The target is an outer membrane efflux protein from Pseudomonadota.

Target sequence: MPDAELQVAQNVWINYQGLKVSAENLRISLEIVESAQEAFDASESRYQKGVAAILEVITTQTALANAQQQRIQALAGWQNARIQLAASVGSLDLSTLH

Starting antibody Fv, with heavy (HC) and light (LC) chains each numbered sequentially: VH: EVQLQQSGVELVRAGSSVKMSCKASGYAFTKHIMNWVKQRPGQGLEWIGYNYAGRDEIAYNEKFKGKTTLTVDKSSSTAYMQLRSLTSEDSAVYFCARQTALPEEPIFLYWGQGTTLTVSS VL: DIQMTQIPSSLSASLGDRVSISCRASQDISFYLNWYQQKPDGTIKLLIYFAEISPSGVPSRFSGSGSGTDYSLTISNLEQEDIATYFCQQGYTSSPTFGGGTKLEIK

A model of the two together, with the target as the first chain:
């Protein structure tokens, strides 16, 4: 194989792996938000019943906010990975003109 | 384990009203949006509306505003849908569906088993 | 409202086949496209969200793709349990809408 075609094919493979990782991160980030929401809801209930300290509520609220931010970052990372894969596929098409 | 248990089959006369239920368990009822969906025989799915119990927020598809009333009982973690002035067009299976914890993303993660409504003349 | 057009309305295939179901939105929905499976007993579950992301427990033979207005669900290595009706749904607006469904039968 010509070196240029091999390098483009390697870039497509790398970007495909990056897309797979970013998709898994996006899936996991939704599960983390769900779990953090449940933990916050439970701590809030225990606080209202007088069996948990306000620190537990603040701690779980902070974890929920962090989970929500992680999802936003995962969504952006996944969208970027889709763009990078599409660009690398377009370069492969150009490299095979002849 | 998240479960949505819907009330049983309804056979009712045209012109009457019916109220069906969706009992939720396995999650914090007030922290998630509950949606309702209609499926007529041999047809697709149609979104009716939602109730966000923790915010006392209700939204309706415009097509259903005059037909339906969505309510909740927070103490029993139960959502209700009432249909009034029933016609044969209301004969369908009705589903409740819990959205993910993200209110701006209507992804229906958990579904009830459906309540079949048959309206007779 | 965003109209969702699903093609085909019904589909007959053999075990082990690879099939695809098309879903077209009346406007760009920016990957906010979900797929659901309704078994013959009427039960519904989420298969795919954000056009291509699989929740835990969904077999890898189900995959989603597409962008803009055109999306597809692909089922590889069809199994008997895949007998179902499949629906797409846009989640781009606050008023979600569904495709008309694709009934899959195994011959």
């Amino acid at each position: 194989m010509p070196d240029a075609e091999l390098q483009v094919a390697q870039n497509v493979w790398i970007n495909y792996q990056g897309l797979k990782v970013s998709a898994e991160n996006l899936r996991i980030s939704l599960e983390i938000v769900e779990s953090a929401q449940e933990a916050f809801d439970a701590s809030e209930s225990r606080y209202q019943k007088g069996v948990a300290a306000i620190l537990e509520v603040i701690t779980t609220q902070t974890a929920l906010a962090n989970a929500q931010q992680q999802r936003i970052q995962a969504l952006a990372g996944w969208q970027n990975a889709r763009i990078q894969l599409a660009a690398s596929v377009g370069s492969l098409d150009l490299s095979t003109l002849h | 384990e998240v479960q949505l248990q819907q009330s049983g089959v309804e056979l009712v006369r045209a012109g009457s009203s019916v109220k069906m239920s969706c009992k939720a368990s396995g999650y914090a009822f007030t922290k998630h949006i509950m949606n309702w969906v209609k499926q007529r025989p041999g047809q697709g799915l149609e979104w009716i509306g939602y109730n966000y119990a923790g915010r006392d927020e209700i939204a309706y598809n415009e097509k259903f505003k005059g037909k339906t009333t969505l309510t909740v009982d927070k103490s029993s973690s139960t959502a209700y849908m009432q249909l009034r002035s029933l016609t044969s067009e209301d004969s369908a299976v009705y589903f409740c569906a819990r959205q993910t914890a993200l209110p701006e993303e209507p992804i229906f993660l958990y579904w009830g088993q459906g309540t079949t409504l048959t309206v007779s003349s | 409202d965003i109209q969702m057009t699903q093609i085909p309305s019904s589909l007959s295939a053999s075990l082990g086949d690879r099939v695809s179901i098309s879903c077209r939105a009346s406007q760009d929905i920016s990957f906010y496209l979900n797929w659901y499976q309704q078994k013959p007993d009427g039960t519904i579950k989420l298969l795919i969200y954000f056009a291509e992301i699989s929740p835990s427990g969904v077999p890898s033979r189900f995959s989603g793709s597409g962008s803009g207005t055109d999306y597809s669900l692909t089922i590889s290595n069809l199994e008997q349990e895949d007998i179902a009706t499949y629906f797409c749904q846009q989640g781009y607006t606050s008023s979600p809408t569904f495709g008309g469904g694709t009934k899959l039968e195994i011959k």

All structures and changes in binding here are computed, not measured.

## Variant 1: LC 31 and 49

Q: LC Phe31 lies against target Trp78 and Arg82, and LC Tyr49 against target Leu30. Is LC Phe31→Tyr with LC Tyr49→Leu favourable or unfavourable for binding?

A: Unfavourable, by prediction, so the starting design stays. No reliable bound structure emerges. Leucine may cover target Leu30 less well than a ring, but either mutation could be responsible.

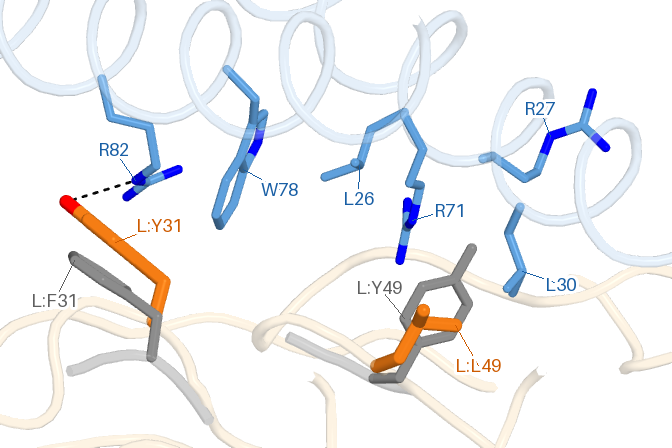
LC Phe31→Tyr and Tyr49→Leu near target Leu30, Trp78 and Arg82, with old side chains gray, new ones orange and target residues blue. Each close-up shows one of several predicted models, with close polar atoms joined by dashes; the text goes by what most predictions agree on, which may be fewer bonds.

## Variant 2: LC 32

Q: LC Tyr32 has no steady target contact. Does LC Tyr32→His make the binder less sticky?

A: Yes, it is predicted to be less sticky and is dropped. Its placement is uncertain, and direct contacts do not explain the loss.

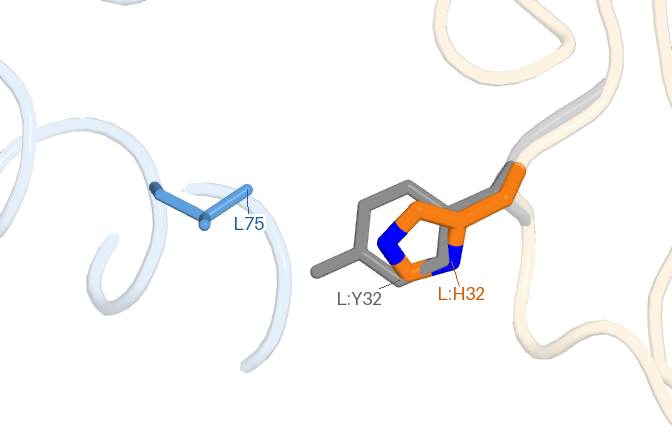
LC Tyr32→His near target Leu75, overlaid on the earlier design's pose.

## Variant 3: HC 100 and LC 31

Q: HC Thr100 touches target Leu30, and LC Phe31 meets target Trp78 and Arg82. Would HC Thr100→Arg with LC Phe31→Gln be preferred over the best design so far?

A: No, the starting design is expected to bind far better and stays. The variant cannot be placed reliably. A long, charged arginine may suit the nonpolar target Leu30 poorly, though losing the phenyl ring could also matter.

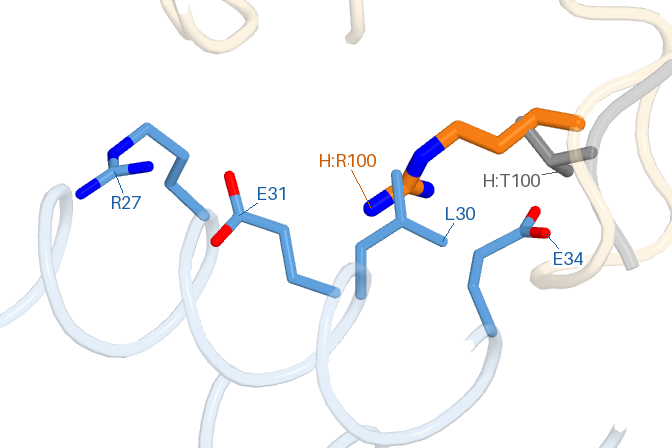
HC Thr100→Arg near target Arg27, Leu30, Glu31 and Glu34, overlaid on the earlier pose.

## Variant 4: HC 28

Q: HC Ala28 rests against target Asp41. What happens to binding with HC Ala28→Val?

A: Predicted binding stays put, and alanine is retained. Valine touches the same aspartate, so its extra carbons apparently add little.

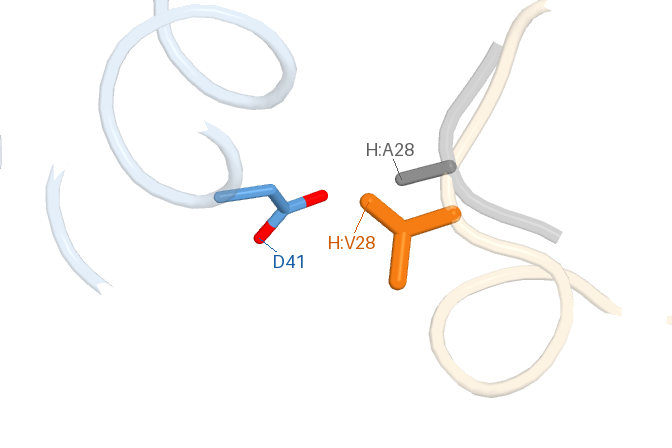
HC Ala28→Val beside target Asp41.

## Variant 5: HC 101 and LC 32

Q: HC Ala101 makes a backbone hydrogen bond to target Glu34, while LC Tyr32 has no regular partner. Does HC Ala101→Arg with LC Tyr32→Met make the association less stable?

A: Yes, the modelled association weakens, and neither is kept. The new contacts are uncertain. Arginine might disturb the backbone bond, or tyrosine might support its own loop, which would also fit variant 2.

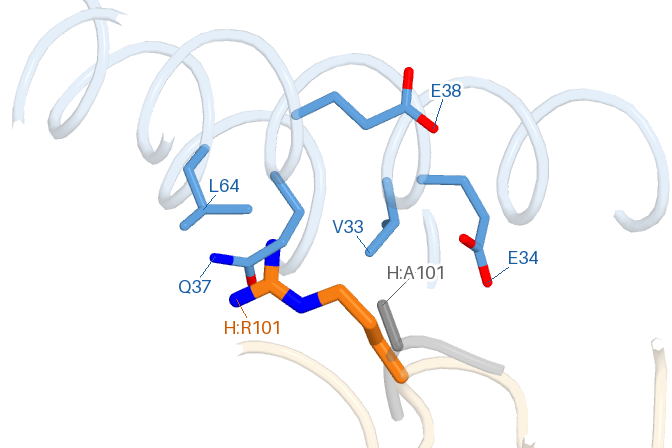
HC Ala101→Arg near target Val33, Glu34 and Gln37, overlaid on the earlier pose.

## Variant 6: LC 53

Q: LC Ile53 nestles among target Ala23, Leu26, Arg27 and Trp78. Is LC Ile53→Tyr favourable or unfavourable?

A: It is predicted to be strongly unfavourable, so isoleucine stays. No dependable binding arrangement is found. This largely nonpolar niche probably fits a compact, branched side chain better than a long ring with a polar tip.

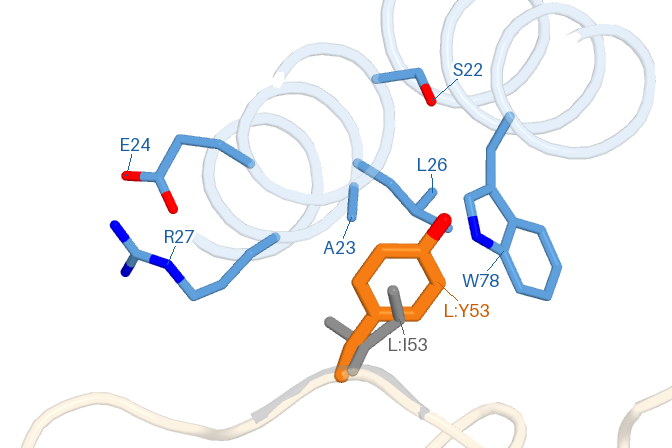
LC Ile53→Tyr among target Ala23, Leu26, Arg27 and Trp78, overlaid on the earlier pose.

## Variant 7: HC 106 and LC 31

Q: HC Pro106 makes no lasting target contact, and LC Phe31 touches target Trp78 and Arg82. Does HC Pro106→Ile with LC Phe31→Asp make the binder less sticky?

A: No, it is predicted to be stickier and becomes the best design so far. Aspartate keeps both contacts and adds a salt bridge to target Arg82, a plausible source of the gain. Isoleucine has no steady contact, but could contribute by changing the loop's shape.

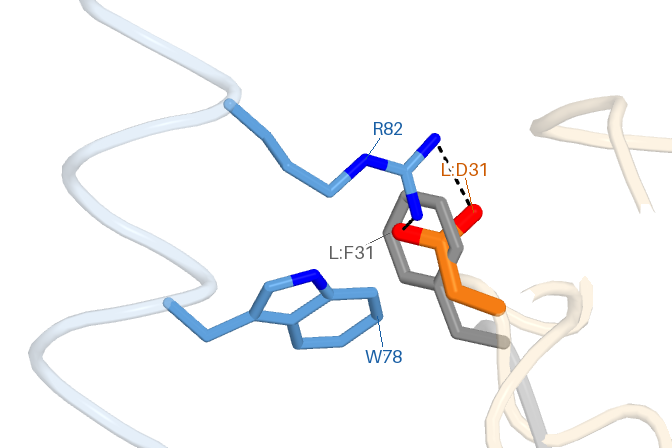
LC Phe31→Asp beside target Trp78 and Arg82.

## Variant 8: HC 109 and LC 49

Q: HC Leu109 touches target Glu34, and LC Tyr49 touches target Leu30. Would HC Leu109→Ile with LC Tyr49→Phe be preferred for engaging the target?

A: No; neither design is predicted to bind better, so variant 7 stays. Both contacts survive, while isoleucine also reaches target Leu30 and phenylalanine target Arg71. These similar side chains seem to do much the same job.

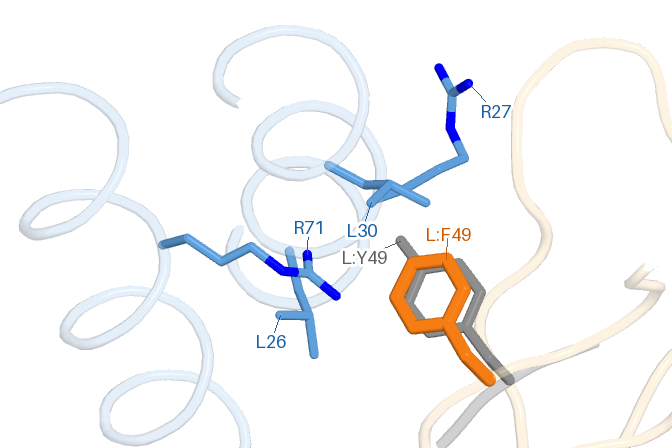
LC Tyr49→Phe near target Leu30 and Arg71.

## Variant 9: HC 109 and LC 50

Q: HC Leu109 meets target Glu34, and LC Phe50 covers target Leu26, Leu75 and Trp78. What happens to binding with HC Leu109→His and LC Phe50→Val?

A: Computed binding falls sharply, and both are discarded. No trustworthy complex results. Valine is probably too small to cover that hydrophobic patch, although the more polar histidine may share the blame.

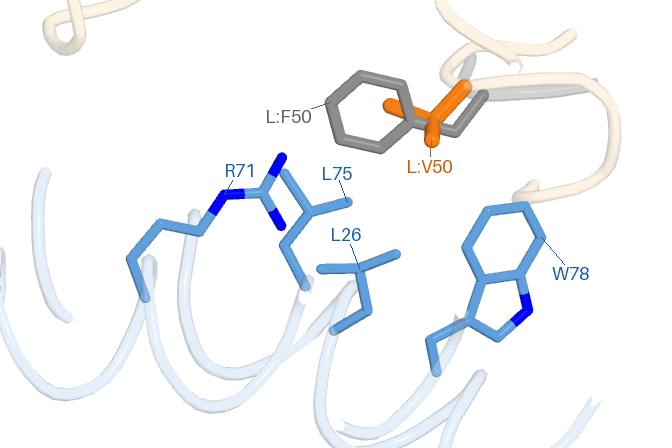
LC Phe50→Val near target Leu26, Leu75 and Trp78.

## Variant 10: HC 107 and 110

Q: HC Ile107 has no consistent target contact, and HC Tyr110 only grazes target Glu34. Does HC Ile107→Leu with HC Tyr110→His destabilise the association?

A: Yes, it is predicted to be less stable, so variant 7 stays. Neither new residue holds a target contact, and so small a change in contacts hardly explains the loss.

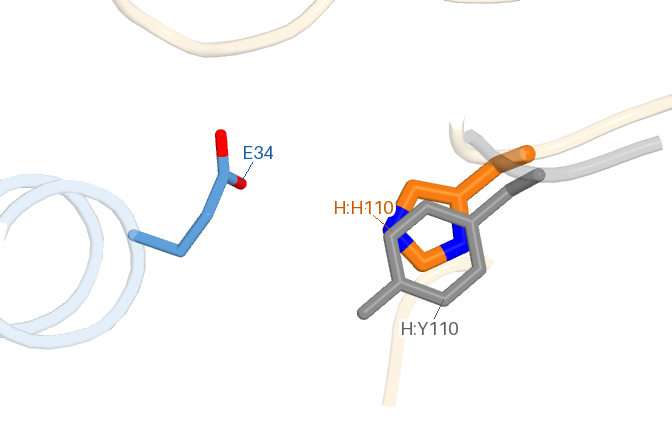
HC Tyr110→His near target Glu34.

## Variant 11: LC 31 and 52

Q: LC Asp31 touches target Trp78 and forms a salt bridge with target Arg82. LC Glu52 lies against that tryptophan and hydrogen-bonds to it. Is LC Asp31→Ser with LC Glu52→Leu favourable or unfavourable?

A: Highly unfavourable in the prediction, so neither is kept. The bound geometry is unresolved. Removing two negative charges near target Arg82 is probably costly, and leucine's side chain cannot hydrogen-bond, but the effects cannot be separated.

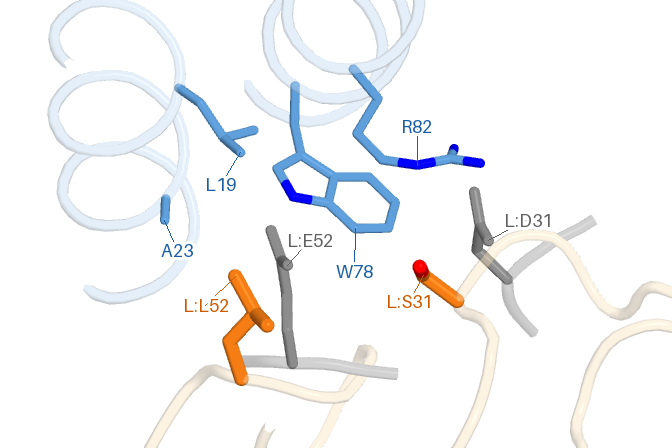
LC Asp31→Ser and Glu52→Leu near target Trp78 and Arg82.

## Variant 12: HC 29

Q: HC Phe29 has no persistent target contact. Does HC Phe29→Leu make the binder less sticky?

A: No, it is modelled as stickier and becomes the best design so far. Leucine also lacks a steady contact, but HC Lys31 gains a salt bridge to target Glu44. The smaller residue may let the loop settle so that these charges meet.

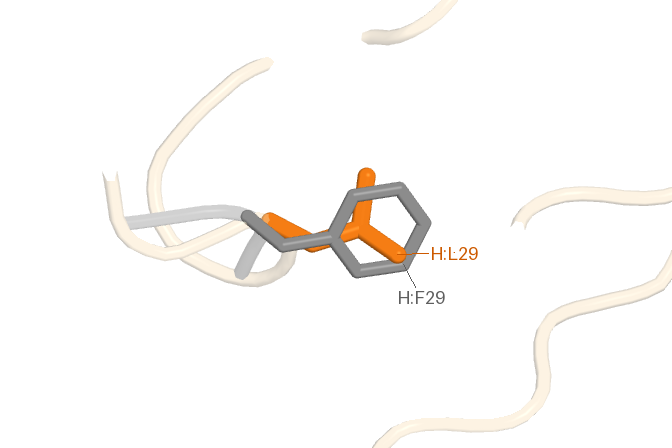
HC Phe29→Leu, with no target residue close enough to draw.

## Variant 13: HC 101 and LC 56

Q: HC Ala101 has a backbone hydrogen bond to target Glu34 and touches target Gln37. LC Ser56 hydrogen-bonds to target Glu31. Would HC Ala101→Arg with LC Ser56→Trp be preferred?

A: No, variant 12 is expected to bind far better and stays. Arginine reaches target Val33 and Gln68 and hydrogen-bonds to target Gln37, while tryptophan leans on target Glu31. Both original hydrogen bonds vanish, as do the contacts of HC Ala28, Lys31 and Leu109 with target Asp41, Glu44 and Leu30, respectively. The added bulk may push the binder out of position.

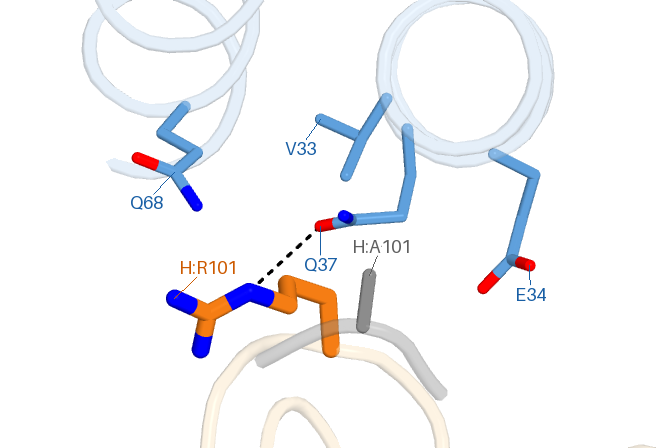
HC Ala101→Arg near target Val33, Glu34, Gln37 and Gln68.

## Variant 14: HC 32 and LC 31

Q: HC His32 touches target Gln37, while LC Asp31 meets target Trp78 and pairs with target Arg82. What happens to binding with HC His32→Phe and LC Asp31→Phe?

A: Predicted binding goes up, making this the best design so far. HC Phe32 still touches target Gln37, and LC Phe31 gives up the salt bridge to spread over target Leu75, Trp78 and Gln79. HC Ala101 adds packing against target Glu34, HC Leu102 trades target Gln68 for Val33, and HC Leu109 leaves target Leu30. Better nonpolar packing may outweigh the lost charge pair, but neither mutation can be credited alone.

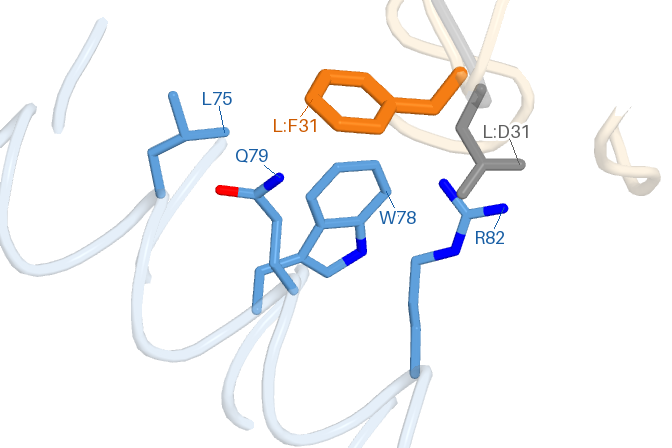
LC Asp31→Phe near target Leu75, Trp78, Gln79 and Arg82.

## Variant 15: HC 28 and LC 30

Q: HC Ala28 touches target Asp41, and LC Ser30 has no steady partner. Does HC Ala28→Val with LC Ser30→Gly make the association less stable?

A: No, computed stability is about the same, and variant 14 stays. Valine keeps the aspartate contact and glycine gains none, consistent with a neutral result.

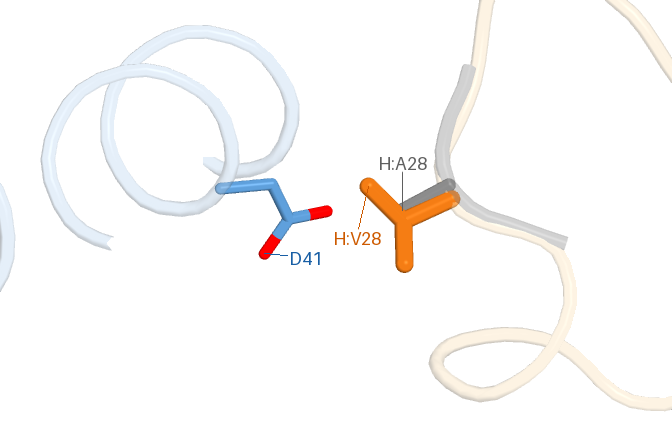
HC Ala28→Val near target Asp41.

## Variant 16: HC 28

Q: HC Ala28 still rests against target Asp41. Is HC Ala28→Val alone favourable or unfavourable in this design?

A: Neither; it looks neutral in the prediction and is not kept. As in variant 4, valine finds nothing beyond that aspartate.

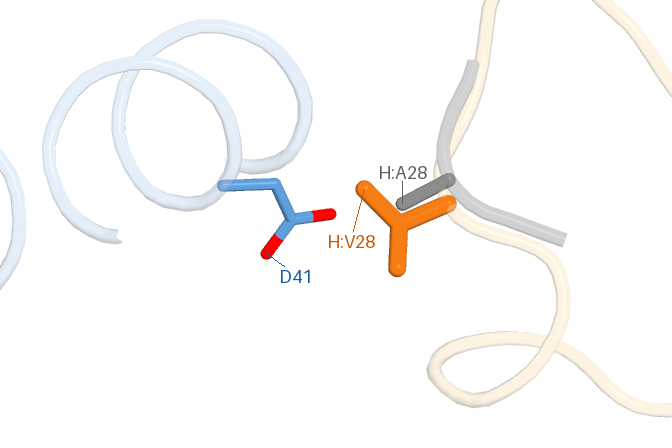
HC Ala28→Val next to target Asp41.

## What the predictions favour

Variant 14 is the best overall, predicted to bind far better than the start, with a confidently modelled interface. It carries HC Phe29→Leu, His32→Phe and Pro106→Ile, while LC 31 has returned to phenylalanine.

Final sequence: VH: EVQLQQSGVELVRAGSSVKMSCKASGYALTKFIMNWVKQRPGQGLEWIGYNYAGRDEIAYNEKFKGKTTLTVDKSSSTAYMQLRSLTSEDSAVYFCARQTALPEEIIFLYWGQGTTLTVSS VL: DIQMTQIPSSLSASLGDRVSISCRASQDISFYLNWYQQKPDGTIKLLIYFAEISPSGVPSRFSGSGSGTDYSLTISNLEQEDIATYFCQQGYTSSPTFGGGTKLEIK

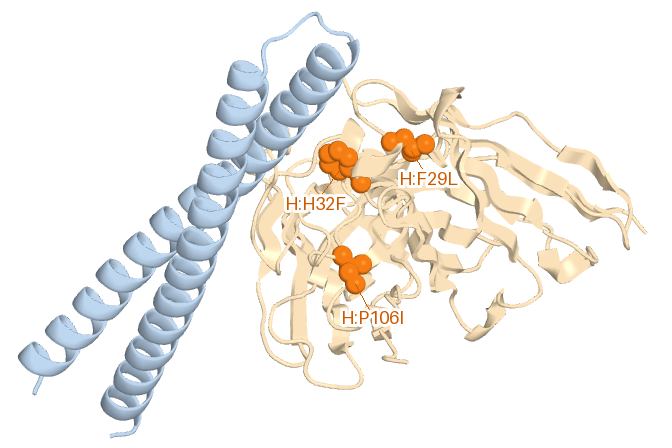
The final complex, with the target pale blue, the binder pale orange and side chains that differ from the start as orange spheres.

The predictions favour nonpolar cover for the helical surface around target Leu26, Leu75 and Trp78: a ring at LC 50 and compact isoleucine at LC 53, with LC Glu52 hydrogen-bonding to the tryptophan. LC 31 can offer phenylalanine for packing or aspartate for target Arg82. Target Leu30 is met by HC Thr100 and a ring at LC 49.

Complementary charges pair HC Lys31 with target Asp41 and Glu44, HC Arg98 with target Glu34, and HC Glu105 with target Arg71. Small HC Ala101 bonds through its backbone to target Glu34, HC Phe32 covers target Gln37, and HC Leu29 appears to help indirectly.

The predictions argue against tyrosine at LC 53 and histidine at LC 32, and show no benefit from valine at HC 28. With less certainty, because the mutations came in pairs, they discourage bulky residues at HC 100, HC 101 and LC 56, shrinking LC Phe50, and removing the acids at LC 31 and LC 52 together.